# Reshaping a minibinder against 5-hydroxyisourate hydrolase

The surface this binder covers is a patch of beta strands bordered by loops, including the tail end of the target chain. It belongs to 5-hydroxyisourate hydrolase from the leotiomyceta fungi, and the binder is a helical miniprotein of 63 residues. All structures and binding outcomes here are computed, not measured.

Target sequence: MATEKKPPITCHVLDTTIGKPGANIPVTLTLHPSSPSSTSTPQSFQSTTNSDGRVASWTPTPPPFTAPTPLETLFHQPGDQRWSLTFNTEEYFKGRGVETFFPEIEVKFVVREAQKGEHFHVPVLVGGFGYSTYRGS

Starting binder: MDEIERLIEAIIALAIDPYVREHMRQLRGLYRTQRFSEGQKAELRRMLRELLVSVRERRRRAQ

Backbone model:
Amino acid sequence: MATEKKPPITCHVLDTTIGKPGANIPVTLTLHPSSPSSTSTPQSFQSTTNSDGRVASWTPTPPPFTAPTPLETLFHQPGDQRWSLTFNTEEYFKGRGVETFFPEIEVKFVVREAQKGEHFHVPVLVGGFGYSTYRGS
Amino acid sequence: MDEIERLIEAIIALAIDPYVREHMRQLRGLYRTQRFSEGQKAELRRMLRELLVSVRERRRRAQ
């Protein structure tokens, strides 16, 4: 008995150096606090791109003293939100012997209150010395 | 047809990986409907040229 749910934030990585999806890339999804004076730890989630270069699910990074908040719950909290996706491309390219300029690639974006009914798909083209991203549909 | 569109079409025609083709079709739609700055276009051209080279090489090896 399995329930399949599409995450509200997804990404897809294409590796321009080999003409294939970027598989097995570690990705961190982070919700940033709205105030820099907040004492709370930023909420984050971990995943790894699959053979299709996509993130299929997110695992919360556990907070030190509480149960983690599910992604769906966090995403649907009221107010505009600042998120980021961080792709560990250095480790990925190092494993293939490809020189890279970037230690990682971080894509920041805003989810506005009026957009909470939308899905946020972030496609990324990656190479060793460049990357390109844009909001997908 | 400008160079970015030509590159996208060439990659769609030559890529053997369906997920590469899917990504390029999505990019084609975005490129036609959204504004891209000259800096974004320059970076996109460089990356699409690299992708086309690697797609061609992968296709050659599969034959």

Each variant is made from the best design so far and compared with it.

## Lysine in place of Leu27

Q: Is the Lys27 variant predicted to bind at least as well as the start?

A: No, it falls short. Neither the start nor this helix 2 variant can be placed reliably on the target, so contacts cannot explain the difference. Leucine stays.

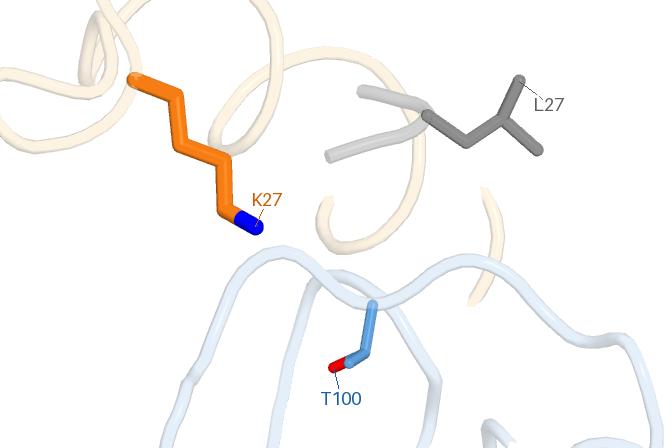
Lysine (orange) in place of Leu27 (gray), with target Thr100 (blue) and the old binder laid onto the new pose. Only one of the repeated predictions is pictured each time, with dashes for its possible hydrogen bonds; the discussion ignores those that don't recur across predictions.

## Glutamine in place of Glu43

Q: If built, would the Gln43 variant be expected to bind better than the start?

A: Most likely, yes. The binder now has a credible modelled position, with Gln43 in helix 3 hydrogen bonding to the backbone of target Tyr131. Glutamine is neutral and can donate hydrogen bonds, either of which may help. The change is kept.

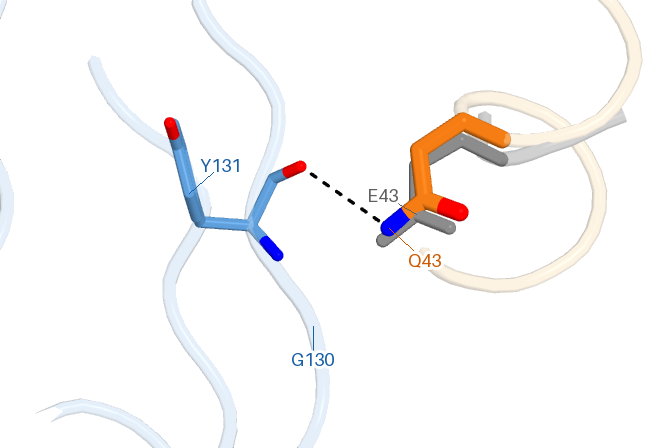
Glutamine in place of Glu43, with target Gly130 and Tyr131.

## Methionine in place of Val20

Q: Does methionine at position 20 weaken predicted binding?

A: Yes, it does. Val20, in helix 2, rests against target Leu14 and Lys20, while the methionine variant has no dependable placement. A long, flexible side chain may fit here less well than compact valine.

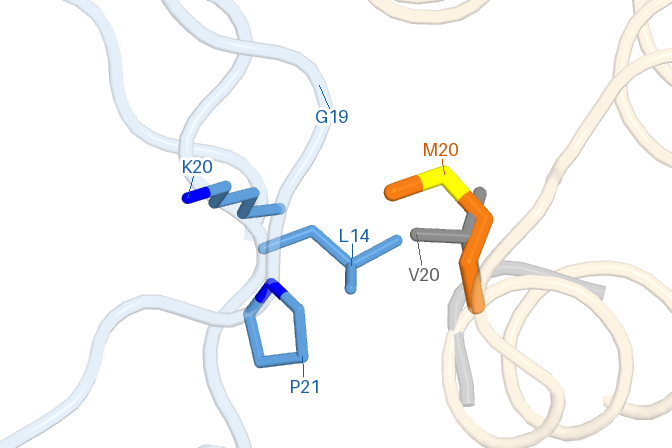
Methionine in place of Val20, with target Leu14 and Lys20.

## Histidine in place of Leu51

Q: Is the His51 variant expected to match the best design so far?

A: No, it falls far short. Leu51 holds helix 3 against target Thr16 and Gly19, and with histidine the docking becomes uncertain. A polar ring is probably a poor substitute for that hydrophobic packing.

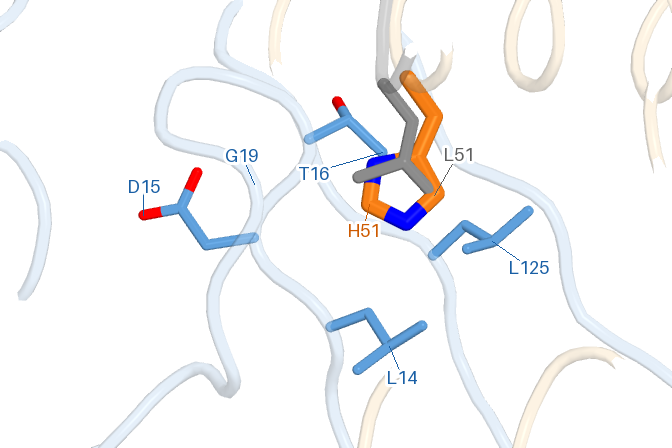
Histidine in place of Leu51, with target Thr16 and Gly19.

## Leucine in place of Val20

Q: Would the Leu20 variant, once made, be expected to beat the best design so far?

A: Probably not; it ranks far worse. Valine's fit against target Leu14 and Lys20 gives way to an unresolved interface. Both leucine and methionine are hydrophobic and larger than valine, suggesting that space is limited.

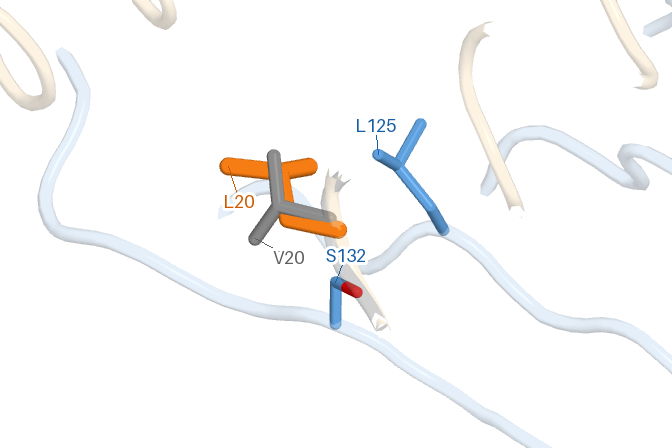
Leucine in place of Val20, with target Leu125 and Ser132 and the old binder overlaid.

## Glutamine in place of Val55

Q: Does glutamine at position 55 reduce modelled binding?

A: Yes. Val55, in helix 3, only grazes target Gly19, yet the variant cannot be placed with confidence. So light a contact does little to explain the loss.

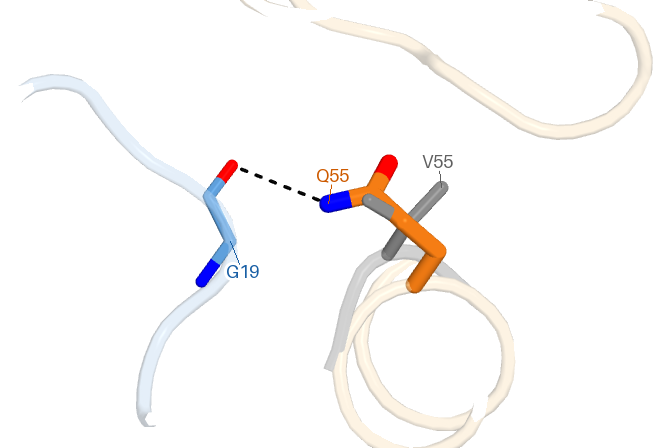
Glutamine in place of Val55, with target Gly19.

## Isoleucine in place of Leu27

Q: Is the Ile27 variant predicted to hold its own?

A: Yes, it roughly matches the best design so far. Leucine lies against target Tyr134, while isoleucine also reaches Pro123 and Leu125. Binder residues 23, 26 and 30 gain contacts, but His23 loses its hydrogen bond to target Tyr134. These effects may cancel, and Leu27 stays.

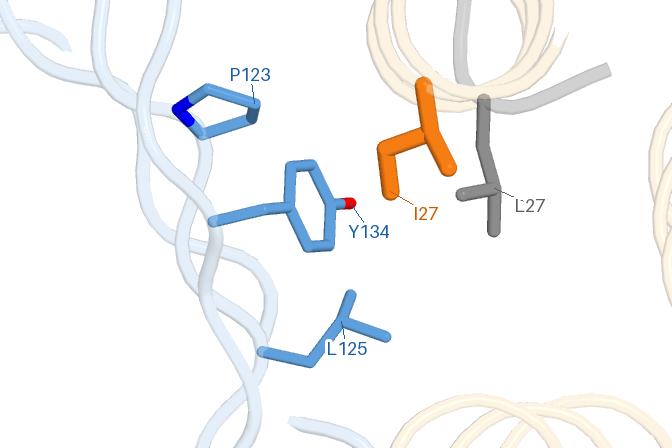
Isoleucine in place of Leu27, with target Pro123, Leu125 and Tyr134.

## Histidine in place of Val55

Q: If built, would the His55 variant be expected to bind more tightly?

A: Probably not; it falls far behind. Valine's faint touch on target Gly19 again gives way to uncertain docking. Both replacements are larger and more polar, so this position may need a small nonpolar group.

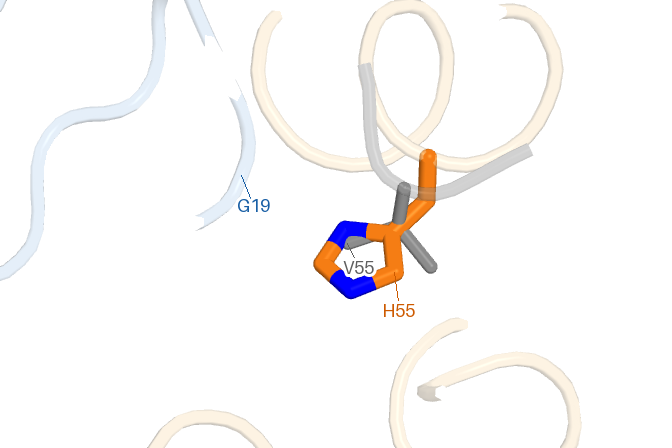
Histidine in place of Val55, with target Gly19.

## Tryptophan in place of Met47

Q: Does tryptophan at position 47 weaken computed binding?

A: Yes, greatly. Met47, in helix 3, nestles among target Thr16, Leu125, Val126, Gly130 and Tyr131. The variant has no convincing placement, plausibly because a rigid double ring cannot fit where flexible methionine does.

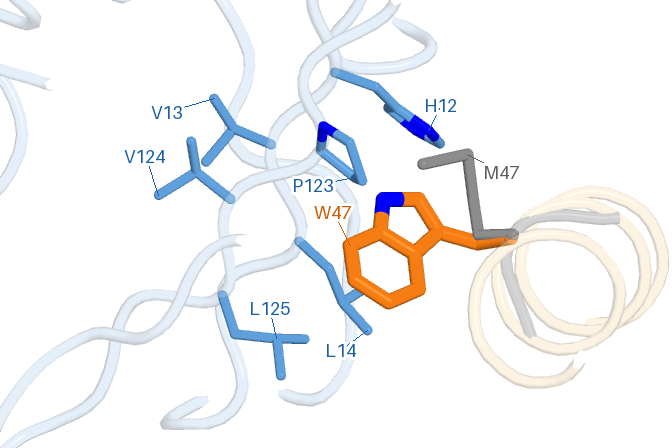
Tryptophan in place of Met47, with target Leu14, Pro123 and Leu125 and the old binder overlaid.

## Glycine in place of His23

Q: Does the Gly23 variant reach the predicted standard of the best design so far?

A: No, it misses by a wide margin. His23, in helix 2, hydrogen bonds to target His12 and Tyr134 and presses against His12, Leu14, Pro123 and Leu125. Glycine removes that side chain, apparently an anchor in this design, and the docking becomes unreliable.

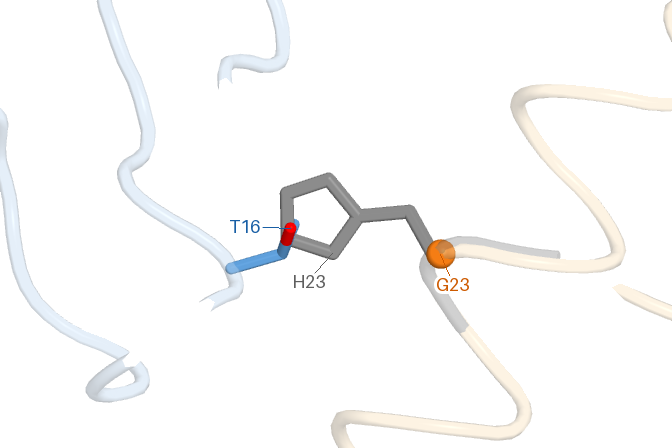
Glycine in place of His23, with target Thr16 and the old binder overlaid.

## Aspartate in place of Gln26

Q: Is the Asp26 variant predicted to bind better than the best design so far?

A: Yes, and by a lot. Gln26, in helix 2, brushes target His12, His121, Pro123, Gly136 and Ser137, whereas aspartate makes no lasting contact. No new bond explains the gain, though a shorter side chain might ease crowding. Asp26 is carried forward.

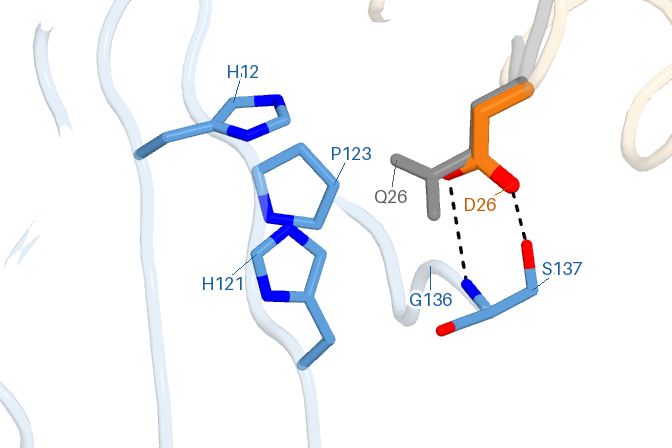
Aspartate in place of Gln26, with target His12, His121 and Ser137.

## Glycine in place of His23, with Asp26 present

Q: Does glycine at position 23 weaken this design's predicted binding?

A: No, it strengthens the modelled binding, and the change is kept. Histidine hydrogen bonds to target His12 and Tyr134 and packs against His12, Leu14 and Pro123; glycine merely skims Tyr134. Binder Val20 also loses touch with target Leu14.

These losses do not explain an improvement. Since only position 26 separates the two Gly23 variants, Asp26 may let the helix settle in a way that makes histidine's bulk a burden.

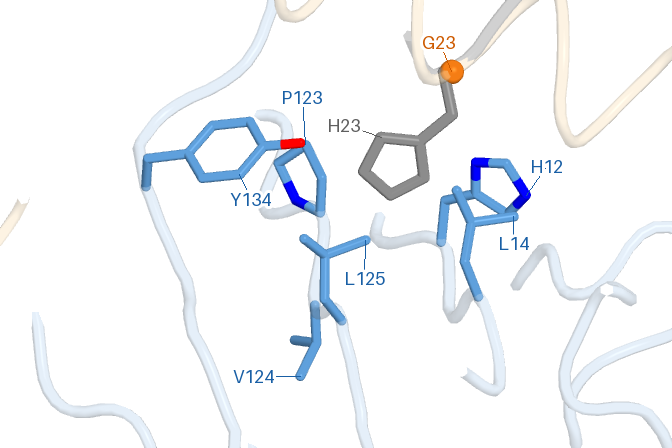
Glycine in place of His23, with target His12, Leu14, Pro123 and Tyr134.

## Histidine in place of Ser54

Q: Is the His54 variant expected to bind at least as well?

A: No, it ranks far lower. Ser54, in helix 3, hydrogen bonds to the backbone of target Thr16 and Gly19. Histidine keeps serine's packing against target Thr17 and Ile18 but bonds to the Thr17 backbone instead, while binder Arg58 gains contact with target Gly19. Serine's short-range bonds seem to matter more.

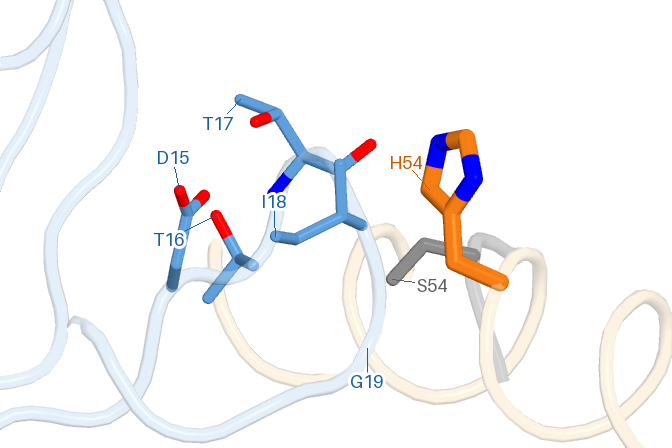
Histidine in place of Ser54, with target Thr16, Thr17, Ile18 and Gly19.

## Aspartate in place of Met47 and leucine in place of Arg58

Q: If built, would a variant with both helix 3 changes be expected to bind better?

A: Most likely, yes, and both are kept. Asp47 gives up methionine's packing against target Thr16, Val126 and Gly130, retains Leu125 and Tyr131, and hydrogen bonds to the side chain and backbone of Ser132. The backbone of binder Gln43 also bonds to that serine.

Leu58 preserves arginine's packing against target Lys20 without placing two positive charges together. Either change could help, and neither is tested alone.

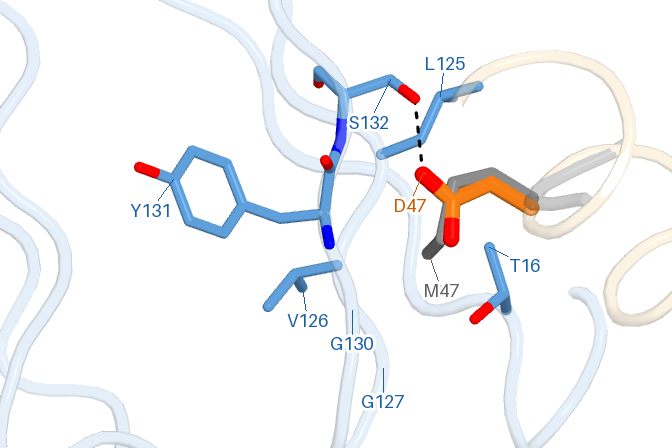
Aspartate in place of Met47, with target Leu125, Tyr131 and Ser132.

## Leucine in place of Ser54

Q: Does leucine at position 54 weaken modelled binding?

A: Yes, severely, leaving the binder's position in doubt. Leucine's side chain cannot reproduce serine's hydrogen bonds to target Thr16 and Gly19. Taken with the histidine variant, this suggests a need for something both small and polar.

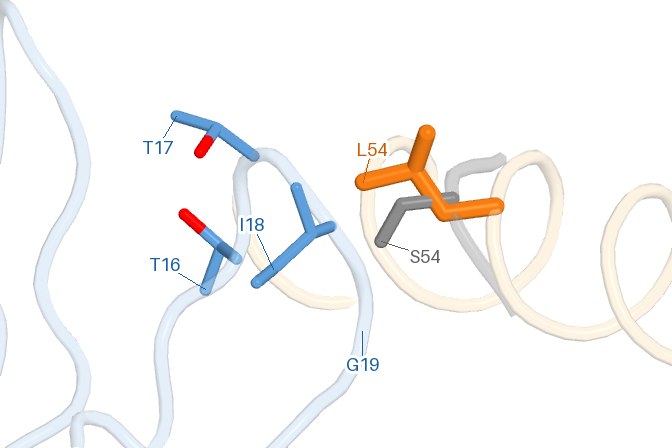
Leucine in place of Ser54, with target Thr16, Thr17, Ile18 and Gly19.

## Alanine in place of Leu30

Q: Is the Ala30 variant predicted to equal the best design so far?

A: Yes, and it surpasses it, so alanine stays. Leu30, in helix 2, touches target Tyr134 and Gly136; alanine keeps only Tyr134. Binder Asp26 and the Leu27 backbone gain hydrogen bonds to that tyrosine, and binder Gln34 bonds to the backbone of target Arg135. Binder Gln43 loses its contacts with target Tyr131 and Ser132. Less bulk may let the target's tail draw closer.

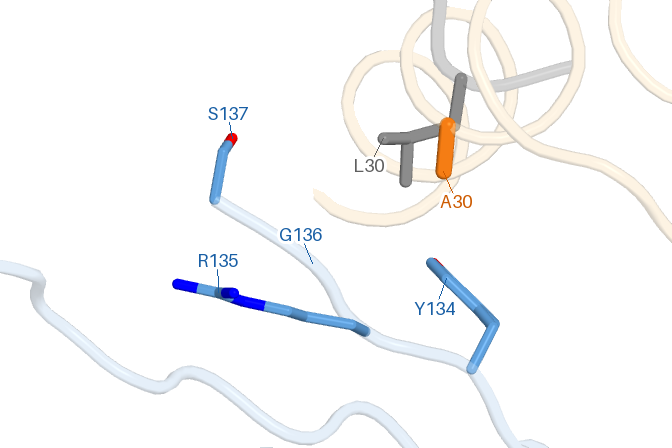
Alanine in place of Leu30, with target Tyr134, Arg135 and Gly136.

## Alanine in place of Tyr19

Q: Would the Ala19 variant, once built, be expected to come out ahead?

A: Probably not; the two would be about even. Either side chain contacts target Asp52 from helix 2, so the ring seems dispensable. Binder Asp17 moves near that like-charged aspartate, and binder Asp26 and Leu27 lose hydrogen bonds to target Tyr134, at no evident cost. Tyr19 remains.

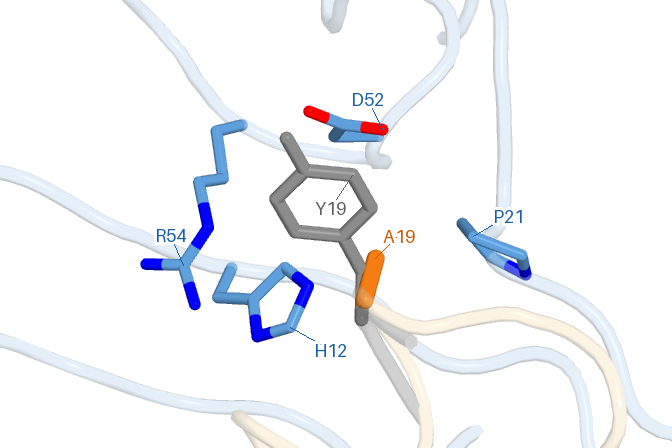
Alanine in place of Tyr19, with target Pro21, Asp52 and Arg54.

## Arginine in place of Asp26

Q: Does arginine at position 26 weaken predicted binding?

A: Yes, sharply. Asp26 by now hydrogen bonds to target Tyr134 and Ser137 and sits against Gly136. Arginine yields no trustworthy arrangement, perhaps because of its length or reversed charge. Aspartate stays.

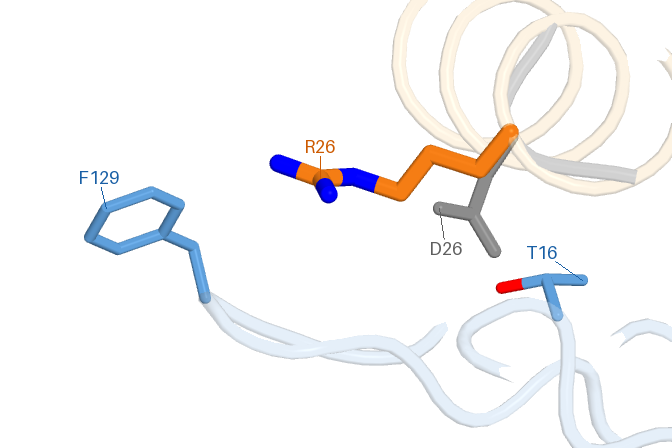
Arginine in place of Asp26, with target Thr16 and Phe129 and the old binder overlaid.

## The resulting design

The best design overall carries Gly23, Asp26, Ala30, Gln43, Asp47 and Leu58. It is predicted to bind far better than the start, with a confidently modelled interface.

Final binder: MDEIERLIEAIIALAIDPYVREGMRDLRGAYRTQRFSEGQKAQLRRDLRELLVSVRELRRRAQ

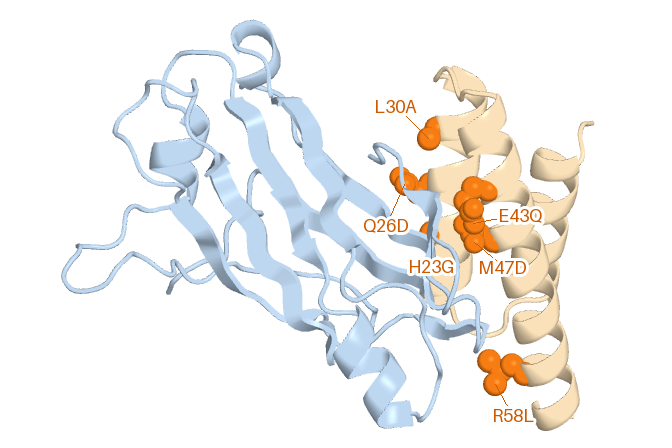
The whole complex, with the target pale blue, the binder pale orange and side chains that differ from the start as orange spheres.

## What this target wants from a binder

On helix 3, the predictions favor hydrophobic leucine at 51 and small, hydrogen-bonding serine at 54, both facing target Thr16 and Gly19, with compact valine at 55. Binder Glu50 also bonds to target Thr16, though it is untested. Neutral glutamine is preferred to glutamate at 43. Aspartate at 47, bonding to target Ser132, and uncharged leucine at 58, beside target Lys20, are favored as a pair.

On helix 2, the models favor short side chains: valine at 20 against target Lys20, and aspartate at 26 and alanine at 30 along the target's tail. Either leucine or isoleucine at 27 can meet target Tyr134. Glycine at 23 is predicted to help alongside Asp26 but to hurt badly alongside Gln26.

Above all, the predictions argue against added bulk. Every larger replacement tried at binder positions 20, 26, 47, 54 and 55 ranks lower, as does a polar ring at 51.